# A nanobody on an Rrf2 family regulator: trials at the interface

The target is an Rrf2 family transcriptional regulator; the sequence here may be one domain of it. The binder is a nanobody, a single antibody domain that reaches its target mainly through three loops: CDR1, CDR2 and CDR3. All structures and binding outcomes here are computed by a model, not measured.

Target sequence: MKKISSRFSMAVHILSLIALSPSSSTSDVIAGSVQTNPVIIRRIIGQLKKAGLVGVRAGVGGTYLLKELDEITLLDLYKAVEVVEDDELFNFHDHPNPKCPVGANIESVFRTKMLQAQSAMEQELAQVTLDQLVSELTEKMAHK

Starting design, the nanobody: EVQLVESGGGLVQAGGSLRLSCVASGITIENRIYAWYRQPPGNERDWVATIGPSSTLYADSVKGRFTVSRDNAKNTLYLQMNSLEPEDTATYYCWDISKQIWGQGTLVTVSS

Here is the predicted structure of the unmutated complex.
């Protein structure tokens, strides 16, 4: 299984930075902190904007939050930046042999287990707010 | 409706002290994160200090001279400013990080 996309971790980093530094939230400043290409930062910001989590100022620019930190969960960020077709994280291989008892039934059995695993992950992400994460981050910054 | 109201600004001579207050209404400050910013005339807002539930952070330019604190019973944040210099002249704002809201500001003028 390949690694899950770093878009989610970058989205968390981006929003935390915007929350803590309201006067310096251009794509170039954010890209310097994340240490990635500004094009990738703008793409992620576009996804967050489409999800209603951020706005972008015209002109000199800058990204700002559209919701209070306690109204934003890690699940909201995950769903905003991770493309999951038909709300399913895992794909199933095509065309198992219907004349084989295993081939005829494997998708139904396996899909149930995959959906249970995905639901458990999503429940954990929904319990963590950006407010909680930023509060913990601020305390770690004070102990450096 | 959540509001932050700064007060305590004024004119003070260099070397003097001043205590700013930020009174919150519509929200309880306990266990929340607040920051003080200042905007010198003709300049952008600069970070001064942050107070979290159990920690404080200061900009290098104010360390040892400024102290941020809170009084939960009065729902008020304080910024104690000692050894003031003309460079500390600015409008001072408090900022609620979770709500992303600013107060209206209070002007501090330090004369030489």

Residues are numbered sequentially along each chain, not by an antibody scheme.

## How the starting design sits

In the predicted pose, the nanobody lies across several helices of the target and the loops beside them. CDR3 does much of the work. The binder's S98 pairs backbone to backbone with the target's L69 and hydrogen-bonds to D131. Beside it, K99 forms a salt bridge with E68, Q100 rests on L65 and L69, I97 meets A19, and W95 covers P22 along with the framework residues Y37 and W102. CDR1 contributes I33, which sits against V134 and S135. CDR2 contributes S54, hydrogen-bonded to E139, and L57, which lies on M141 and A142.

Each trial mutates the working design, meaning the best design so far. A variant replaces it only if it is predicted to bind better.

## The CDR3 tip: S98, K99 and Q100

Trial 1. Is the S98→M variant predicted to be worse at binding than the working design?

Result: Yes, it is predicted to be worse, and the starting design stays in place. S98 is a small polar residue with two links to the target, a backbone pairing with L69 and a hydrogen bond to D131. Methionine is larger and has no group suited to hydrogen bonding with an acid, which probably counts against it. The model settles on no reliable arrangement for the variant, so its new contacts can't be described.

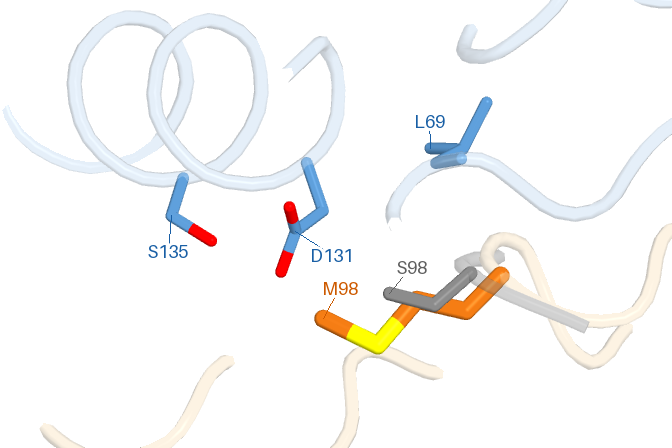
The S98→M mutation in close-up, with the old side chain in gray, the new one in orange and the target's L69, D131 and S135 in blue. Throughout, dashed lines are the polar contacts of just the one model drawn; some don't hold up in repeat predictions, and the text doesn't count them.

Trial 2. Is it correct to say that K99→Y + Q100→V is predicted to outperform the working design?

Result: Incorrect; it is predicted to underperform by a wide margin, and the working design is unchanged. K99 pairs its positive charge with the target's E68, while Q100 lies on L65 and L69. Tyrosine carries no charge to offer E68, and valine is shorter than glutamine. Either loss could matter, but the mutations come together and the variant's pose is unreliable, so the blame can't be divided.

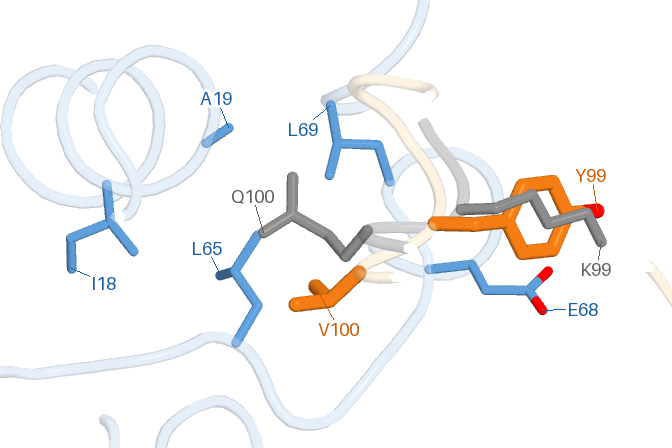
Q100→V and K99→Y, laid onto the earlier design's pose, with the target's I18, A19, L65, E68 and L69.

Trial 3. Does Q100→N alone leave the target bound more firmly, by prediction, than the working design does?

Result: No, much less firmly by prediction, so glutamine stays. Asparagine has the same amide group as glutamine on a side chain one carbon shorter. Since the chemistry is otherwise so similar, reach is the likely issue: the shorter residue may not cover L65 and L69 as Q100 does. That remains an inference, because the model gives no dependable pose for the variant.

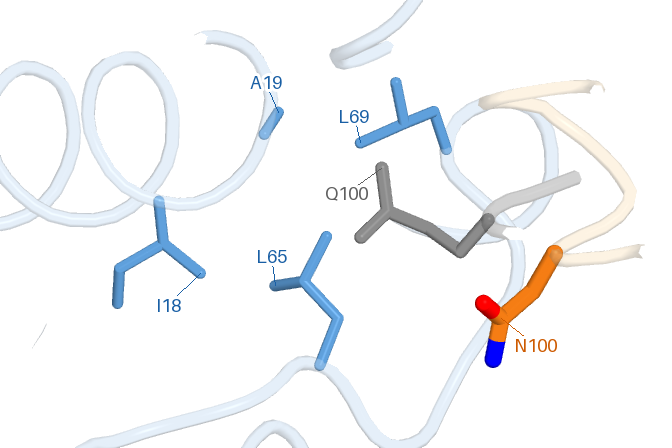
Q100→N in close-up, with the target's I18, A19, L65 and L69.

## CDR2 beside E139, and S98 again

Trial 4. State how the S55→V substitution alters the predicted interaction between the binder and the target.

Result: The interaction is predicted to be diminished, and S55 is retained. In the working design this serine makes only slight contact with T138, E139 and A142. Valine is bulkier and cannot hydrogen-bond through its side chain, a poor match for a neighborhood that includes the charged E139. No trustworthy pose is available to show what valine does instead.

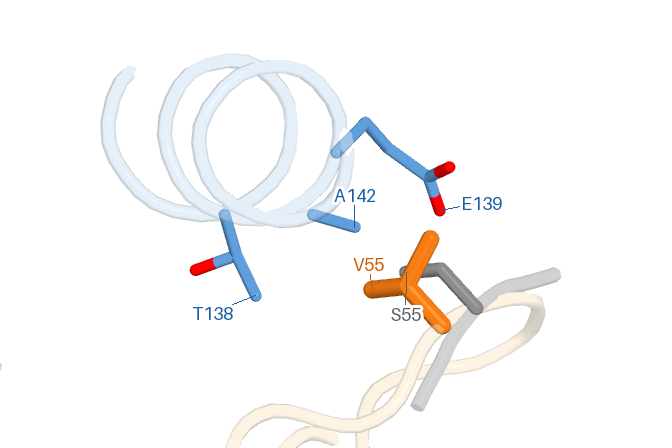
S55→V in close-up, with the target's T138, E139 and A142.

Trial 5. Is the E30→S + S98→R variant predicted to be worse at binding than the working design?

Result: Yes, worse by prediction, and neither mutation is kept. E30, in CDR1, has no steady contact with the target, whereas S98 holds L69 and D131. Arginine might look attractive here, with the acids D70 and D131 nearby, but it is far larger than serine, and that size may be the difficulty. The pose is again uncertain, and this trial alone can't separate the two mutations.

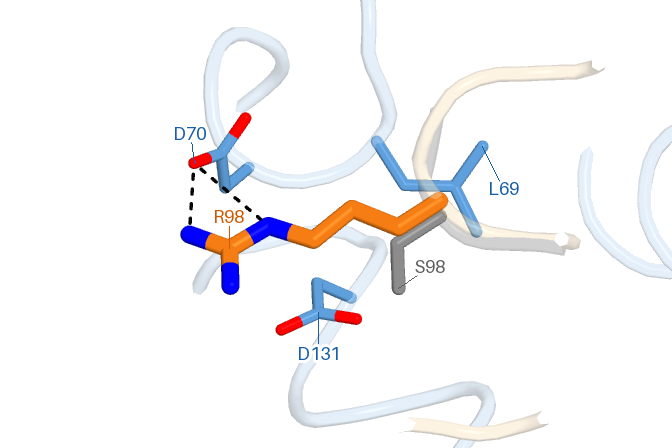
S98→R in close-up, with the target's L69, D70 and D131.

Trial 6. Is it correct to say that P53→A + S54→E is predicted to outperform the working design?

Result: Correct; it is predicted to outperform it, and it becomes the working design. Before, P53 only grazes S135 and E139, and S54 hydrogen-bonds to E139. Afterward, the backbones of A53, E54 and the unmutated S55 all hydrogen-bond to E139, and E54 forms a salt bridge with K144. Opposite charges at E54 and K144 offer a plausible reason for the gain, though the two mutations' shares are unknown.

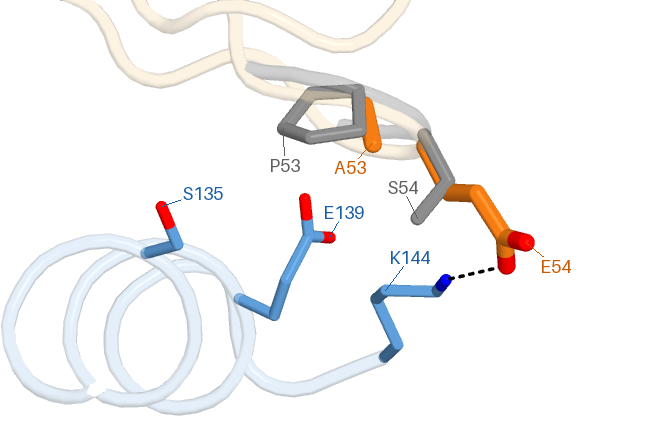
S54→E and P53→A in close-up, with the target's S135, E139 and K144.

Trial 7. With CDR2 now changed, does S98→R alone leave the target bound more firmly, by prediction, than the working design does?

Result: No, less firmly by prediction, so S98 remains. This time the pose is clear. Arginine keeps the backbone pairing with L69, lies against D70 and D131, and gains a salt bridge with D70. I33 also reaches T138. Yet in CDR2 the E54 salt bridge with K144 and the S55 backbone bond to E139 disappear. The bulk of arginine may disturb the fit, making a new charge pair a poor trade.

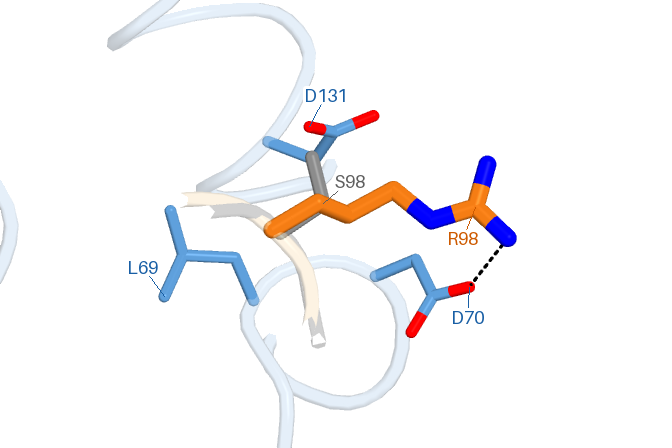
S98→R in close-up, with the target's L69, D70 and D131.

## The CDR1 patch and the W95 side of CDR3

Trial 8. State how the I33→M substitution alters the predicted interaction between the binder and the target.

Result: The interaction is predicted to be enhanced, and M33 joins the working design. Both isoleucine and methionine rest on V134 and S135, so the listed contacts at this position do not change. The E54 salt bridge with K144 is even lost. The contacts therefore don't explain the gain; methionine's longer, more flexible nonpolar chain may simply suit this patch.

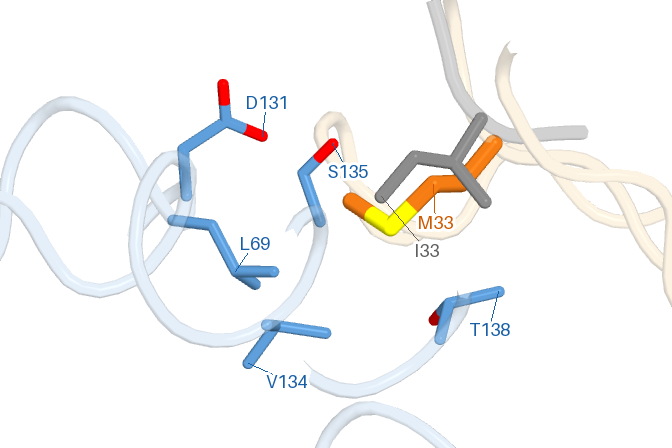
I33→M in close-up, with the target's L69, D131, V134, S135 and T138.

Trial 9. Is the W95→I variant predicted to be worse at binding than the working design?

Result: Yes, it is predicted to be worse, and tryptophan is retained. W95 lies in CDR3 and covers the target's P22, a nonpolar loop residue. Isoleucine is nonpolar too, but it is smaller and has no aromatic ring, and its contact with P22 is only marginal. The likely reason is lost surface: being greasy is not enough here without breadth.

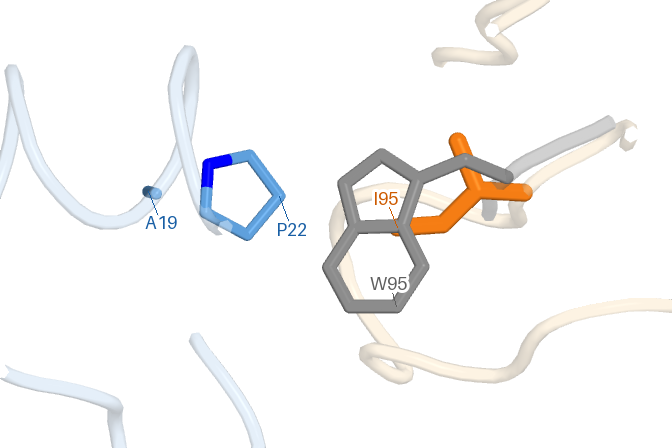
W95→I in close-up, with the target's A19 and P22.

Trial 10. Is it correct to say that T28→S + Q100→R is predicted to outperform the working design?

Result: Correct; it is predicted to outperform it, and both mutations are carried forward. Residue 28, in CDR1, has no steady target contact before or after. At position 100, the glutamine side chain bonds to the backbone of A19 and rests on L65 and L69. The arginine side chain bonds to the backbones of I18, A19 and S21 and rests on A19 and L69. W95 also gains L20 and S21, while R45 loses a backbone bond to S23 and K99 no longer lies against E68. Arginine's length and several hydrogen-bonding groups probably help, but T28→S is not tested separately.

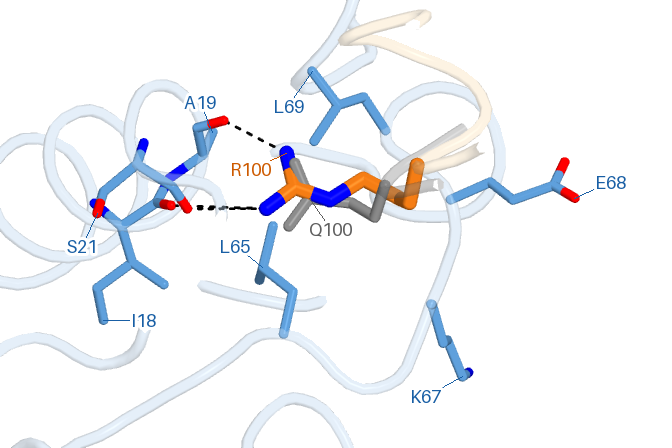
Q100→R in close-up, with the target's I18, A19, S21, L65, K67, E68 and L69.

## S98 alongside its neighbors

Trial 11. Does M33→T + S98→N leave the target bound more firmly, by prediction, than the working design does?

Result: No, less firmly by prediction, and the working design stands. M33 loses its cover over V134 and S135, since threonine only brushes S135 and T138. Asparagine at 98 keeps both of serine's links and adds contact with L69, D70 and D131. The likelier weak point is threonine, which is shorter and more polar than methionine, but the pairing leaves this unproven.

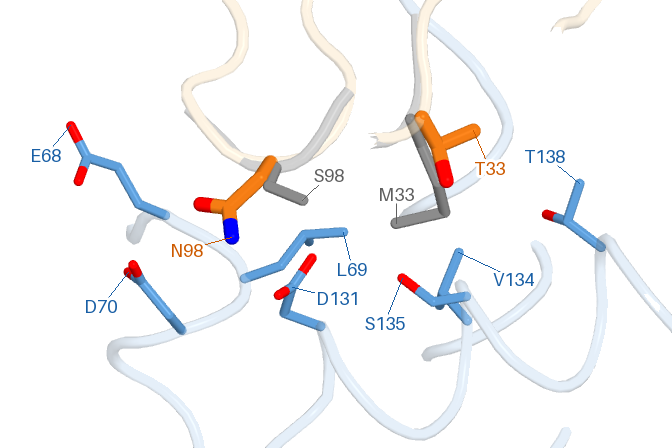
S98→N and M33→T in close-up, with the target's E68, L69, D70, D131, V134, S135 and T138.

Trial 12. State how S98→R + R100→Q alters the predicted interaction between the binder and the target.

Result: The interaction is predicted to be diminished, and both mutations are dropped. R98 keeps the L69 pairing and forms a salt bridge with D131. Q100 restores the starting residue: its side chain still bonds to the backbone of A19 but loses I18 and S21, while regaining L65. W95 also loses L20 and S21, and S55 no longer rests on E139. Fewer hydrogen bonds at position 100 may contribute, though the trial can't apportion the loss.

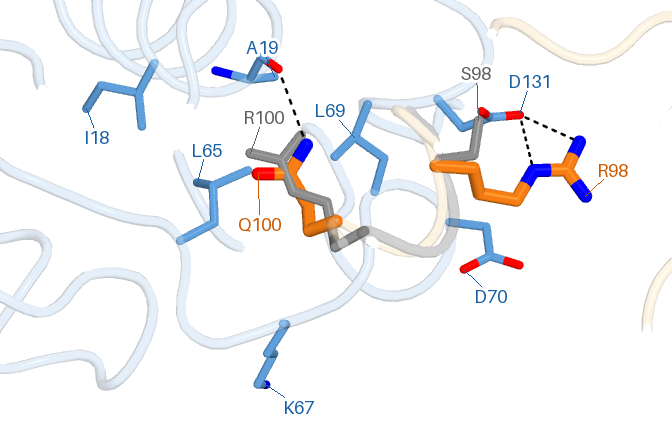
R100→Q and S98→R in close-up, with the target's I18, A19, L65, K67, L69, D70 and D131.

Trial 13. Is the A53→D + S98→N variant predicted to be worse at binding than the working design?

Result: Yes, worse by prediction, so A53 and S98 stay. D53 keeps the backbone bond to E139, and N98 keeps serine's links while touching L69, D70 and D131. R100 even gains L65. The contacts give no clear reason for the loss. One possibility is that aspartate puts a negative charge near E139, which is also negative.

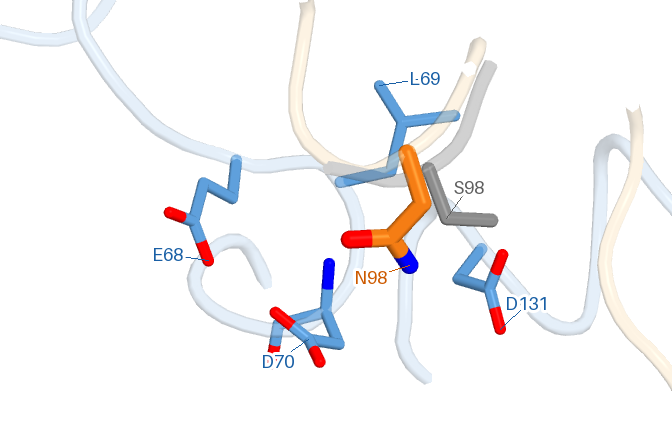
S98→N in close-up, with the target's E68, L69, D70 and D131.

## CDR2 around E139 and K144

Trial 14. Is it correct to say that S55→R + S98→H is predicted to outperform the working design?

Result: Incorrect; it is predicted to fall far short, and the working design is unchanged. S55 now rests on E139 and hydrogen-bonds to it through both backbone and side chain, while S98 holds L69 and D131. Both replacements are much larger than serine, so crowding is a reasonable suspicion. The model yields no dependable pose, and the two effects can't be told apart.

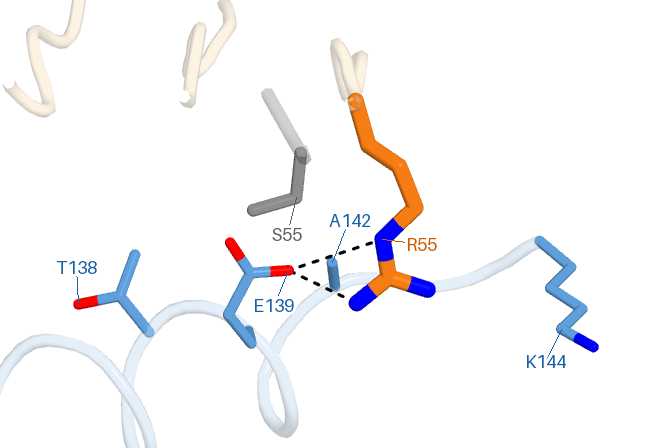
S55→R in close-up, with the target's T138, E139, A142 and K144.

Trial 15. Does G52→Q + E54→K leave the target bound more firmly, by prediction, than the working design does?

Result: No, less firmly by prediction, and G52 and E54 stay. Q52 adds contacts: its side chain bonds to E139 and to the backbone of S135, and it rests on T138 and E139. K54 keeps a backbone bond to E139 but loses the one to K144, and A53 and S55 lose their backbone bonds to E139. Lysine also places a positive charge near the positive K144, a possible part of the cost.

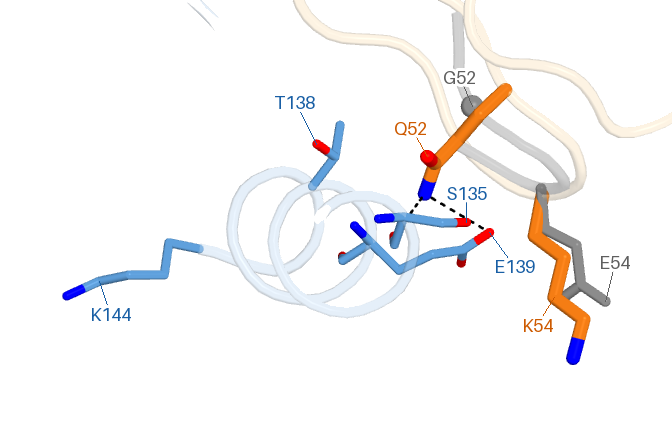
G52→Q and E54→K in close-up, with the target's S135, T138, E139 and K144.

## The final design

The best design overall is the one reached in trial 10. It carries T28→S, I33→M, P53→A, S54→E and Q100→R, and is predicted to bind far better than the starting design.

Final design: EVQLVESGGGLVQAGGSLRLSCVASGISIENRMYAWYRQPPGNERDWVATIGAESTLYADSVKGRFTVSRDNAKNTLYLQMNSLEPEDTATYYCWDISKRIWGQGTLVTVSS

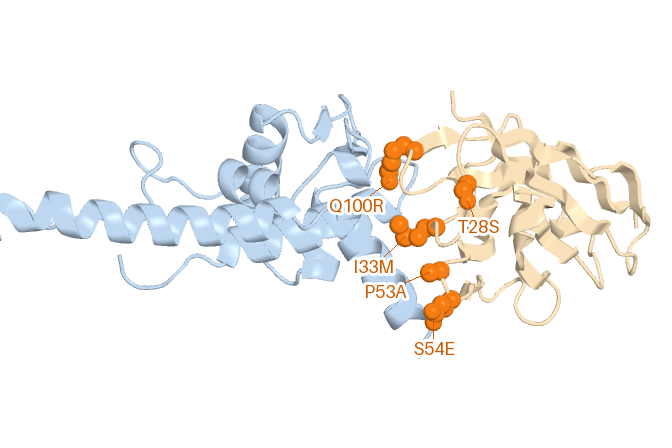
The whole final complex, with the target in pale blue, the binder in pale orange and the side chains that differ from the start as orange spheres.

## What this target wants from a binder

The predictions favor a CDR3 with a small serine at 98, facing L69 and D131. Methionine and arginine are each predicted worse alone, and asparagine and histidine appear only in losing pairs. Extra contacts or a new salt bridge do not rescue the larger residues. Position 100 favors a long side chain that can hydrogen-bond: arginine appears in the best design, glutamine serves less well, and the shorter asparagine fails badly. Position 95 favors the broad aromatic surface of tryptophan over P22. Keeping lysine at 99, opposite E68, is sensible, though its only replacement was tested alongside another mutation.

In CDR1, position 33 favors a long nonpolar side chain against V134 and S135, with methionine ahead of isoleucine; threonine looks poor, but only in a pair. In CDR2, the predictions favor alanine at 53 and glutamate at 54 as a pair, and a small serine at 55, close to E139. They advise against bulk at 55 and, less certainly, against added negative charge at 53 or positive charge at 54. Above all, a new contact is no guarantee of a better predicted binder: several variants gain contacts and still lose ground.